# Tuning a minibinder against a V-type ATPase F subunit

The target is the F subunit of a vacuolar H+-transporting two-sector ATPase from Desulfuromonadales.

Target sequence: MDIFVLGSEEVVVAFAMGGMAGRTVSDRREARDALNVDFAAEEIRLLVIEEQVAEMARDRVEALKLDPKAPLIVEVPGLSGPLEERRTPLEMVRRALGIEL

The site spans strands carrying Ile3, Leu46, Val48 and Leu72 to Val76, a helix carrying Phe15 and Met17, and the region around Leu66. A 73-residue minibinder meets it with two helices.

Starting binder: SRRRSSSGSESEEDKEEKKLEVIRKKLAQKPDLIDEFKEFMSEQFKKNPGSDPEELERFEYFADVTIEQLMSL

Structure prediction before any mutation:
Amino acid sequence: MDIFVLGSEEVVVAFAMGGMAGRTVSDRREARDALNVDFAAEEIRLLVIEEQVAEMARDRVEALKLDPKAPLIVEVPGLSGPLEERRTPLEMVRRALGIEL
Amino acid sequence: SRRRSSSGSESEEDKEEKKLEVIRKKLAQKPDLIDEFKEFMSEQFKKNPGSDPEELERFEYFADVTIEQLMSL
Repeated sequence: MDIFVLGSEEVVVAFAMGGMAGRTVSDRREARDALNVDFAAEEIRLLVIEEQVAEMARDRVEALKLDPKAPLIVEVPGLSGPLEERRTPLEMVRRALGIEL
Repeated sequence: SRRRSSSGSESEEDKEEKKLEVIRKKLAQKPDLIDEFKEFMSEQFKKNPGSDPEELERFEYFADVTIEQLMSL
């Protein structure tokens, strides 16, 4: 399974700990360059994008969602997002996965 | 429905149908991708127990959020 991550350094490093390749993006030019990749040739099936990166090139992200050659895209909040908001959903997902509770 | 004109020109409705078909095909992969993501993260968690609890917590956070976002697509 080929998963690729686009995000801030904190997000990319966190996913790299899980063994996923990624690319750090810090501005709009880098975001557009990172999204101008032949994902099918790289055999990428899932593209995980931090929300702040997706907003840097929102038009390109929306075009890729409609591109049959592009991977499934999922957007995730960054580490600087509110920890309060993730408290309830995190516990529910952890229980569903059976990961240490 | 195929009751609309059969001319060579695409209507706004035909363009919308093509967009929806692409989305449906991508979403058909969702159950497999969720299962594979869960297995991949579980295996990496076992191989990398980590000596830093904060790094493990960040790792678990993004695994959980990614699955949640995938399920909501």

Every structure here, like every gain, loss or tie, is a computational estimate rather than a measurement. Substitutions are always in the binder, and each variant is compared with the baseline, the best design so far.

## Arg58→Asp + Ile67→Val

Would this pair be a step backward?

Prediction: Yes, binding worsens. In helix 2, Arg58 rests against target Leu79, while the shorter Asp only grazes Ala14, Leu79 and Arg86. Lost reach may matter, since neither Ile nor Val at 67 holds a lasting contact.

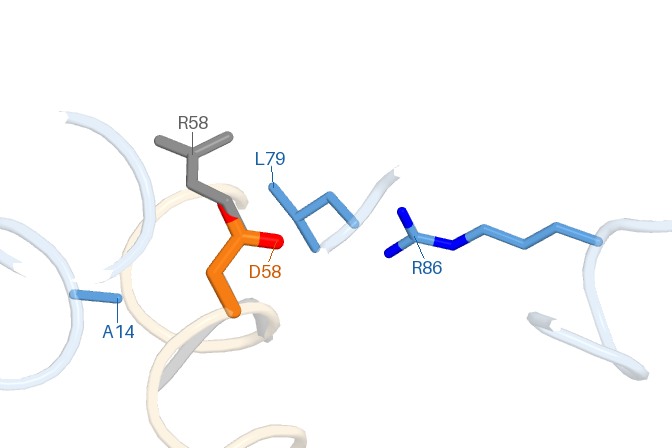
Arg58→Asp near target Ala14, Leu79 and Arg86, with the old side chain gray, the new one orange and target residues blue. Here and below, any dashes link polar atoms that lie close in one sampled model; the discussion ignores those that don't recur across predictions.

## Val65→Ile + Thr66→Tyr

Is the binder improved by these helix 2 substitutions?

Prediction: It appears not; binding worsens sharply. Val65 sits on target Val76 and Pro77, and Thr66 brushes Phe15, Val48, Val74 and Val76. The variant has no reliable placement, perhaps because the larger side chains crowd the strands.

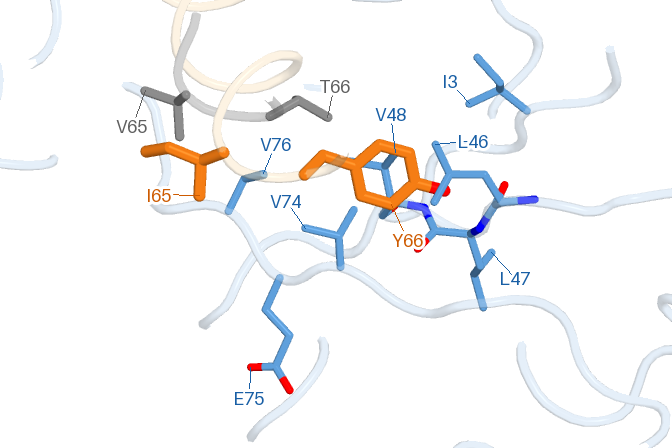
Val65→Ile + Thr66→Tyr overlaid on the earlier pose, near target Val48, Val74 and Val76.

## Gly8→Ala + Asn48→Tyr

Which way do these loop substitutions shift affinity?

Prediction: Upward; affinity likely rises. Position 8 stays out of steady contact. Unlike Asn, Tyr48 lies against target Met17 and hydrogen-bonds to its backbone, although binder Leu56 loses touch with that methionine. The new contact is a plausible contributor, and both substitutions join the baseline.

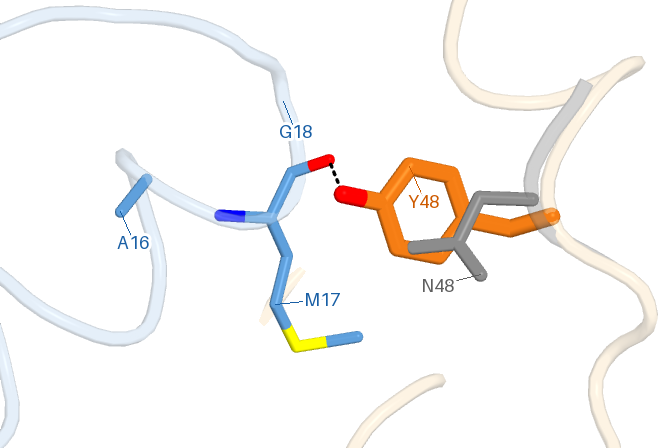
Asn48→Tyr near target Ala16, Met17 and Gly18, with the old binder overlaid on the new pose.

## Gln29→Glu + Phe40→Ile

Is this helix 1 variant a stronger binder than the baseline?

Prediction: Yes, stronger. Gln29 only skims target Arg45, whereas negatively charged Glu forms a salt bridge with it. Phe40 covers target Met1, Gly18, Gly19 and Met20; Ile keeps just Met20. Binder Glu36 now meets target Asp2, and Tyr48 loses its hydrogen bond. Either substitution could drive the gain, and both are carried forward.

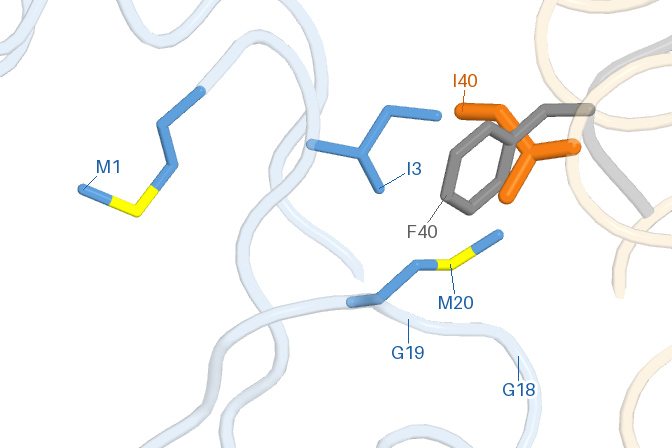
Phe40→Ile beside target Met1, Gly18, Gly19 and Met20.

## Lys26→Arg + Leu70→Glu

How would this pair change the interaction?

Prediction: It would weaken it greatly, leaving no dependable pose. Lys26, in helix 1, hydrogen-bonds to the backbone of target Leu64, Lys65, Asp67, Ala70 and Pro71, an arrangement that may not fit Arg's broader tip. Glu70 would also put a charge where helix 2's Leu70 covers target Leu46 and Val74.

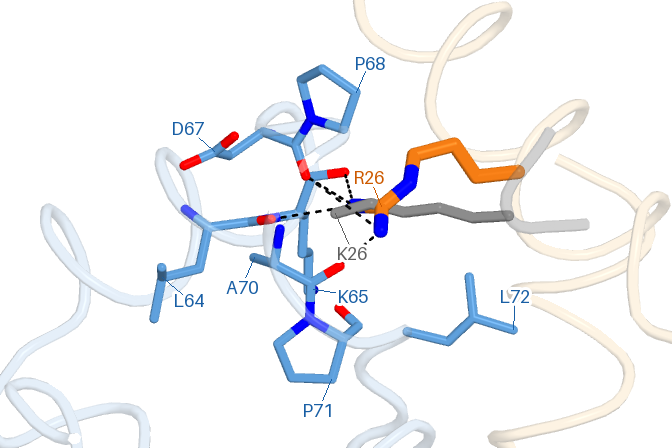
Lys26→Arg near target Leu64, Lys65, Asp67, Ala70 and Pro71.

## Lys26→Glu + Glu36→Val

Would these helix 1 substitutions set the binder back?

Prediction: Yes, binding worsens badly, and no convincing complex forms. Backbone carbonyls welcome lysine's positive, hydrogen-donating tip, and Glu offers neither property. Val36 also cannot keep Glu36's salt bridge to target Arg45, so the cause may be shared.

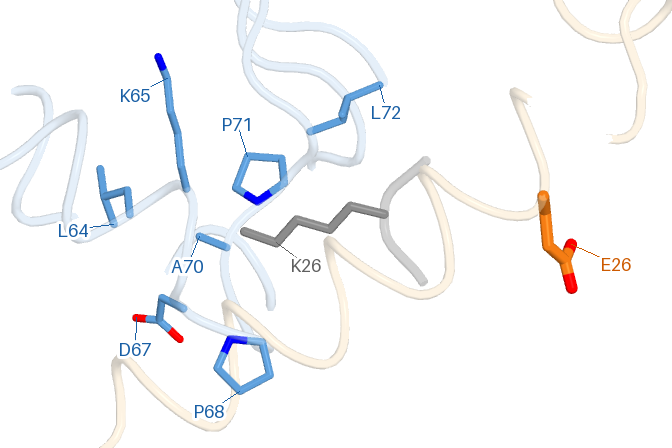
Lys26→Glu overlaid on the earlier pose, near target Leu64, Lys65, Asp67, Ala70 and Pro71.

## Leu27→Phe + Phe62→Tyr

Does this pair improve the binder?

Prediction: It appears not; binding is much weaker. In helix 1, Phe27 presses on target Leu72, which Leu only grazed. In helix 2, Tyr62 keeps Phe's contacts with target Val11, Ala14, Phe15 and Leu79 and adds a hydrogen bond to Leu79's backbone.

Helix 1 meanwhile trades contacts, losing Ile23's with target Leu66, Leu33's with Arg45 and Lys26's bond to Lys65, while Lys19 gains a salt bridge to target Glu62. The extra bulk may disturb the fit, but the contacts don't settle it.

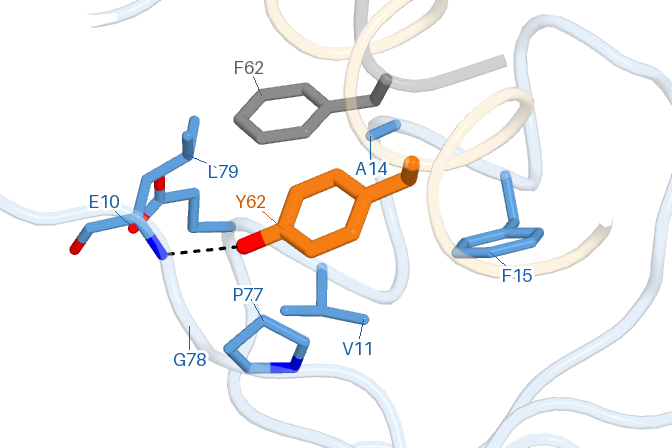
Phe62→Tyr among target Val11, Ala14, Phe15 and Leu79, with the old binder overlaid on the new pose.

## Gln44→Asp + Arg58→Asn

In which direction does this pair move affinity?

Prediction: Downward; affinity likely drops. Gln44, in helix 1, reaches target Gly18, but Asp makes no stable contact. In this baseline Arg58 forms a salt bridge with target Glu10, which neutral Asn gives up while settling on Leu79. Binder Thr66 also slips off target Val48 and Val76. Shortening either side chain could be costly.

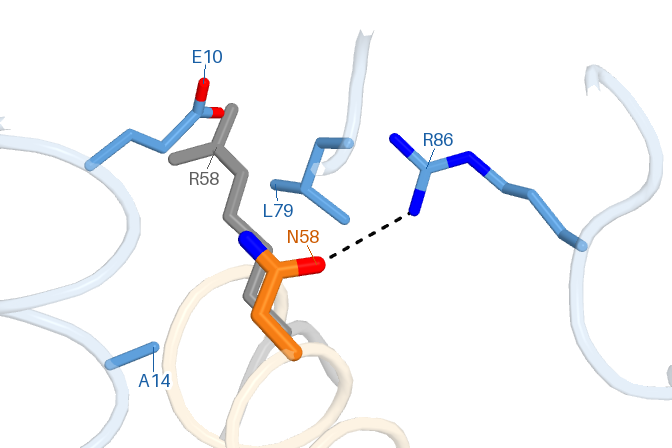
Arg58→Asn near target Glu10 and Leu79, with the old binder overlaid on the new pose.

## Leu33→Gln + Gln69→Met

Does this variant bind more strongly than the baseline?

Prediction: No, far more weakly, and its pose is uncertain. Leu33, in helix 1, nestles against target Arg45, Leu46 and Leu72, a largely greasy spot that probably disfavors polar Gln. Met also replaces helix 2's Gln69, which touches target Val76; its share of the loss is unknown.

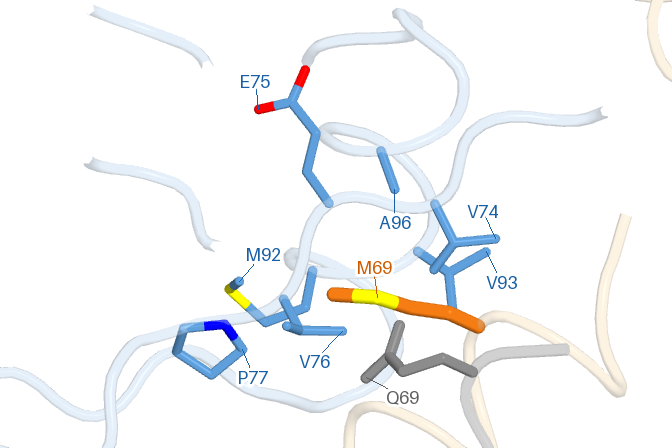
Gln69→Met near target Val74, Glu75, Val76 and Pro77.

## Glu29→Lys + Leu33→Arg

What would these substitutions do to the interaction?

Prediction: They would weaken it severely, with no trustworthy pose. Both bring positive charge toward target Arg45, replacing Glu29's salt bridge and Leu33's nonpolar packing. Repulsion is a reasonable suspect.

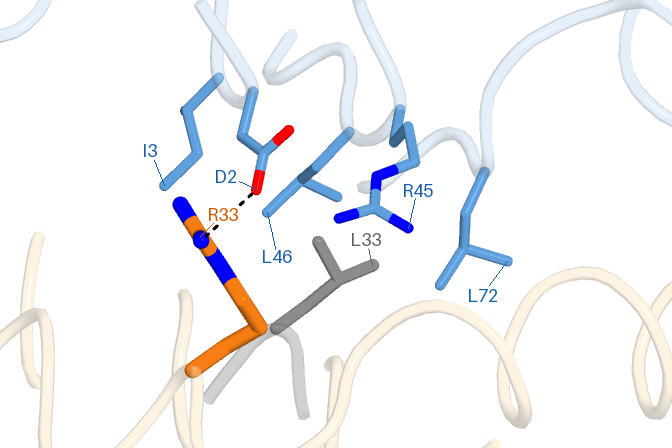
Leu33→Arg near target Arg45, Leu46 and Leu72.

## Lys30→Arg

Would this substitution be a step backward?

Prediction: Yes, binding worsens dramatically, and the binder no longer docks reliably. Lys30, in helix 1, only brushes target Leu72, and Arg retains its charge. The contacts don't explain so large an effect.

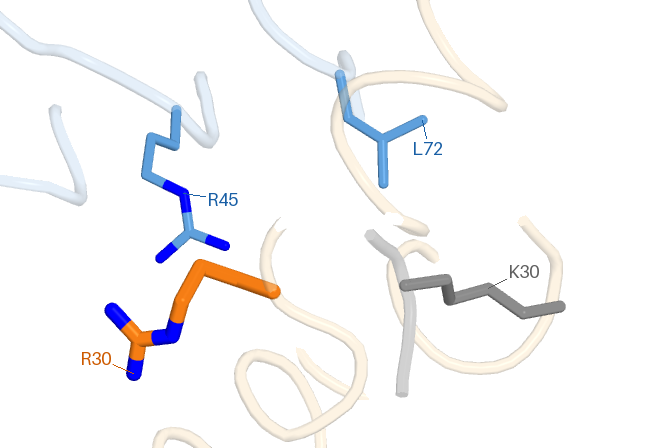
Lys30→Arg overlaid on the earlier pose, near target Arg45 and Leu72.

## Phe62→His + Leu70→Glu

Is the binder improved by this helix 2 pair?

Prediction: It appears not; binding falls steeply, without a credible pose. Phe62 occupies the hydrophobic patch around target Val11 and Phe15, and Leu70 covers Leu46 and Val74. Polar replacements would have to shed water for little return, which could explain the loss.

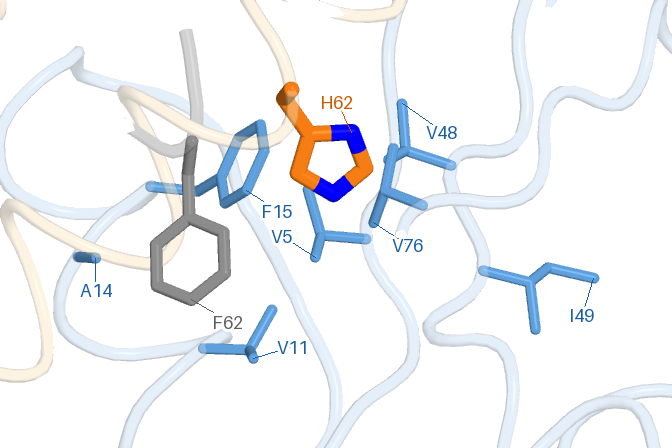
Phe62→His overlaid on the earlier pose, near target Val11, Ala14 and Phe15.

## Glu55→Asp + Val65→Phe

Which way does this helix 2 pair shift affinity?

Prediction: Downward; affinity likely plunges, and placement becomes unreliable. Asp shortens the side chain lying on target Met17, while Phe enlarges the one on Val76 and Pro77. As with Ile65, crowding is plausible, though neither enlargement is tested alone.

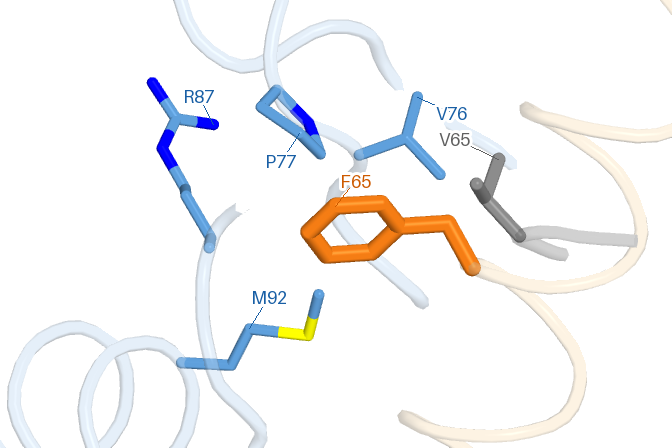
Val65→Phe near target Val76, Pro77, Arg87 and Met92.

## Glu29→Asp

Is this variant a stronger binder than the baseline?

Prediction: No, about equivalent. Asp preserves the salt bridge to target Arg45, suggesting that charge matters more than length here. The baseline keeps Glu.

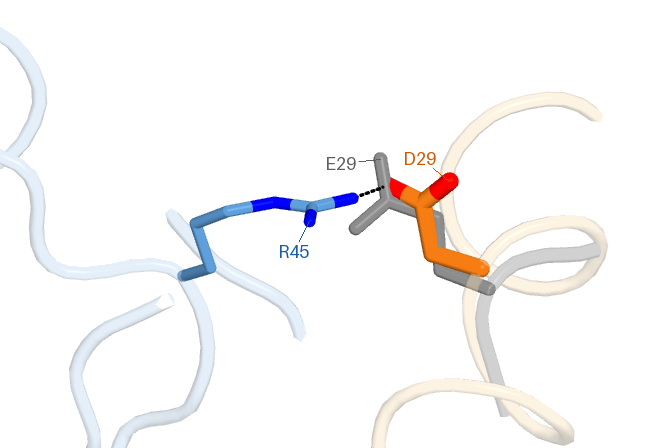
Glu29→Asp beside target Arg45.

## Leu33→Lys + Phe59→Asn

How would this pair alter the interaction?

Prediction: It would weaken it greatly, leaving the pose unresolved. Lys puts a positive charge in Leu33's place by target Arg45, Leu46 and Leu72. Asn removes the helix 2 ring resting on target Met17 and Gly18. Both likely sacrifice hydrophobic packing.

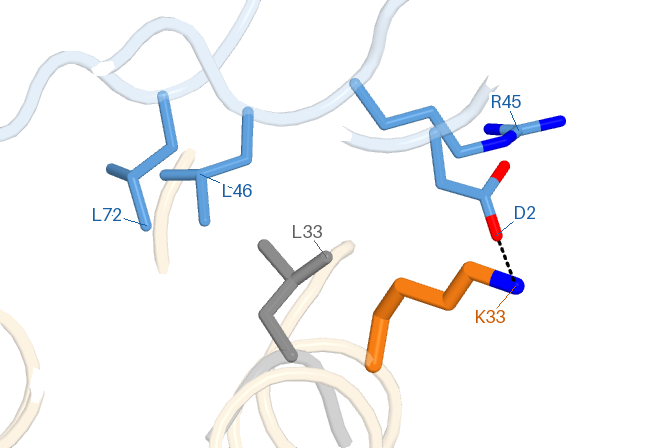
Leu33→Lys near target Arg45, Leu46 and Leu72.

## Glu36→Leu + Gln69→Glu

Would these substitutions set the binder back?

Prediction: No, they are a step forward. Glu36 bridges to target Arg45 but also sits near the like-charged Asp2. Leu surrenders the bridge, removes that repulsion and lies against Asp2 and Ile3, possibly a worthwhile trade. Glu69 touches target Val76 as Gln did. Elsewhere, binder Ile40 gains target Gly19 and Thr66 loses Val48. Both substitutions enter the baseline.

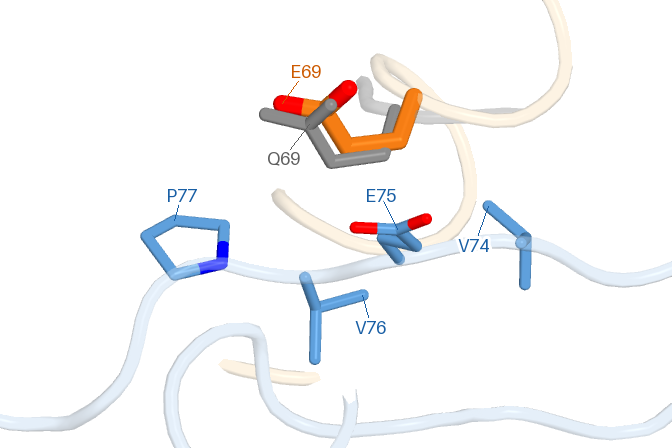
Gln69→Glu near target Val74, Glu75, Val76 and Pro77.

## Leu36→Ile + Thr66→Val

Does this pair make for a better binder?

Prediction: It appears not; binding worsens substantially. Ile36 keeps target Asp2 but loses Ile3, and Val66 exchanges Thr's contact with target Val76 for Phe15 and Val48. Like the earlier Val36, Ile branches close to the backbone and may suit this helix position less than Leu, though position 66 could be responsible.

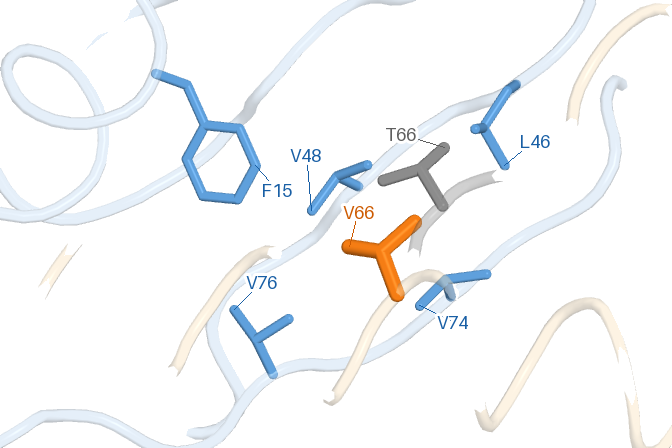
Thr66→Val among target Phe15, Val48 and Val76.

## Phe62→Leu

In which direction does this substitution move affinity?

Prediction: Upward; affinity likely rises. Leu retains target Val11, Phe15 and Leu79 but releases Ala14. Binder Phe59 also loses target Met17, and Val65 loses Val76, so added contact cannot explain the gain. Given the Tyr and His variants, a compact nonpolar side chain may simply fit best. Leu62 is kept.

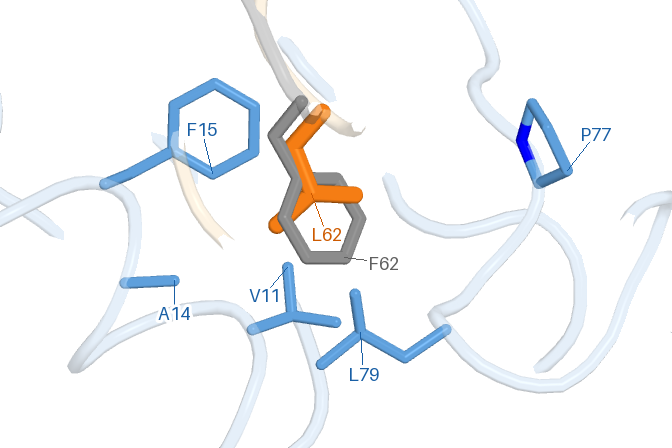
Phe62→Leu among target Val11, Ala14, Phe15 and Leu79.

## The resulting design

The best design combines Gly8→Ala + Gln29→Glu + Glu36→Leu + Phe40→Ile + Asn48→Tyr + Phe62→Leu + Gln69→Glu. It is predicted to bind far better than the starting binder, with a confidently modelled interface.

Final binder: SRRRSSSASESEEDKEEKKLEVIRKKLAEKPDLIDLFKEIMSEQFKKYPGSDPEELERFEYLADVTIEELMSL

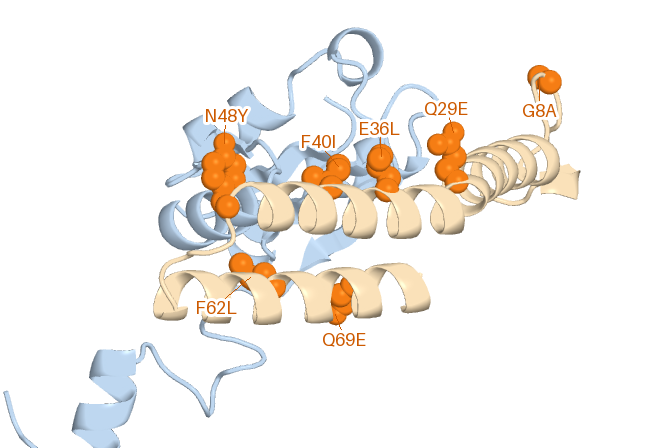
The final complex, with the target pale blue, the binder pale orange and side chains that differ from the start as orange spheres.

## What this target wants

The predictions favor a broad hydrophobic face. On helix 1, that means Val22 and Ile23 on target Leu66, Leu33 on Leu46 and Leu72, and Leu36, Phe37 and Ile40 around Ile3 and Met20. On helix 2, it means Phe59 on target Phe15 and Gly18, Leu62 among Val11, Phe15 and Leu79, and Leu70 on Leu46 and Val74. Small Val65 and Thr66 sit against target Pro77, Val48 and Val76.

The favored polar residues are Lys26 against the backbone from target Leu64 to Pro71, Glu or Asp at 29 facing target Arg45, and the long Gln44 and Arg58 near target Gly18 and Leu79.

The predictions argue against replacing Lys26, putting polar side chains at 33, 59, 62 or 70, enlarging 65 or 66, using Val or Ile at 36, and adding positive charge near target Arg45. Those warnings come from paired substitutions and are tentative. Among the single substitutions, they favor Leu over Phe at 62 and Lys over Arg at 30.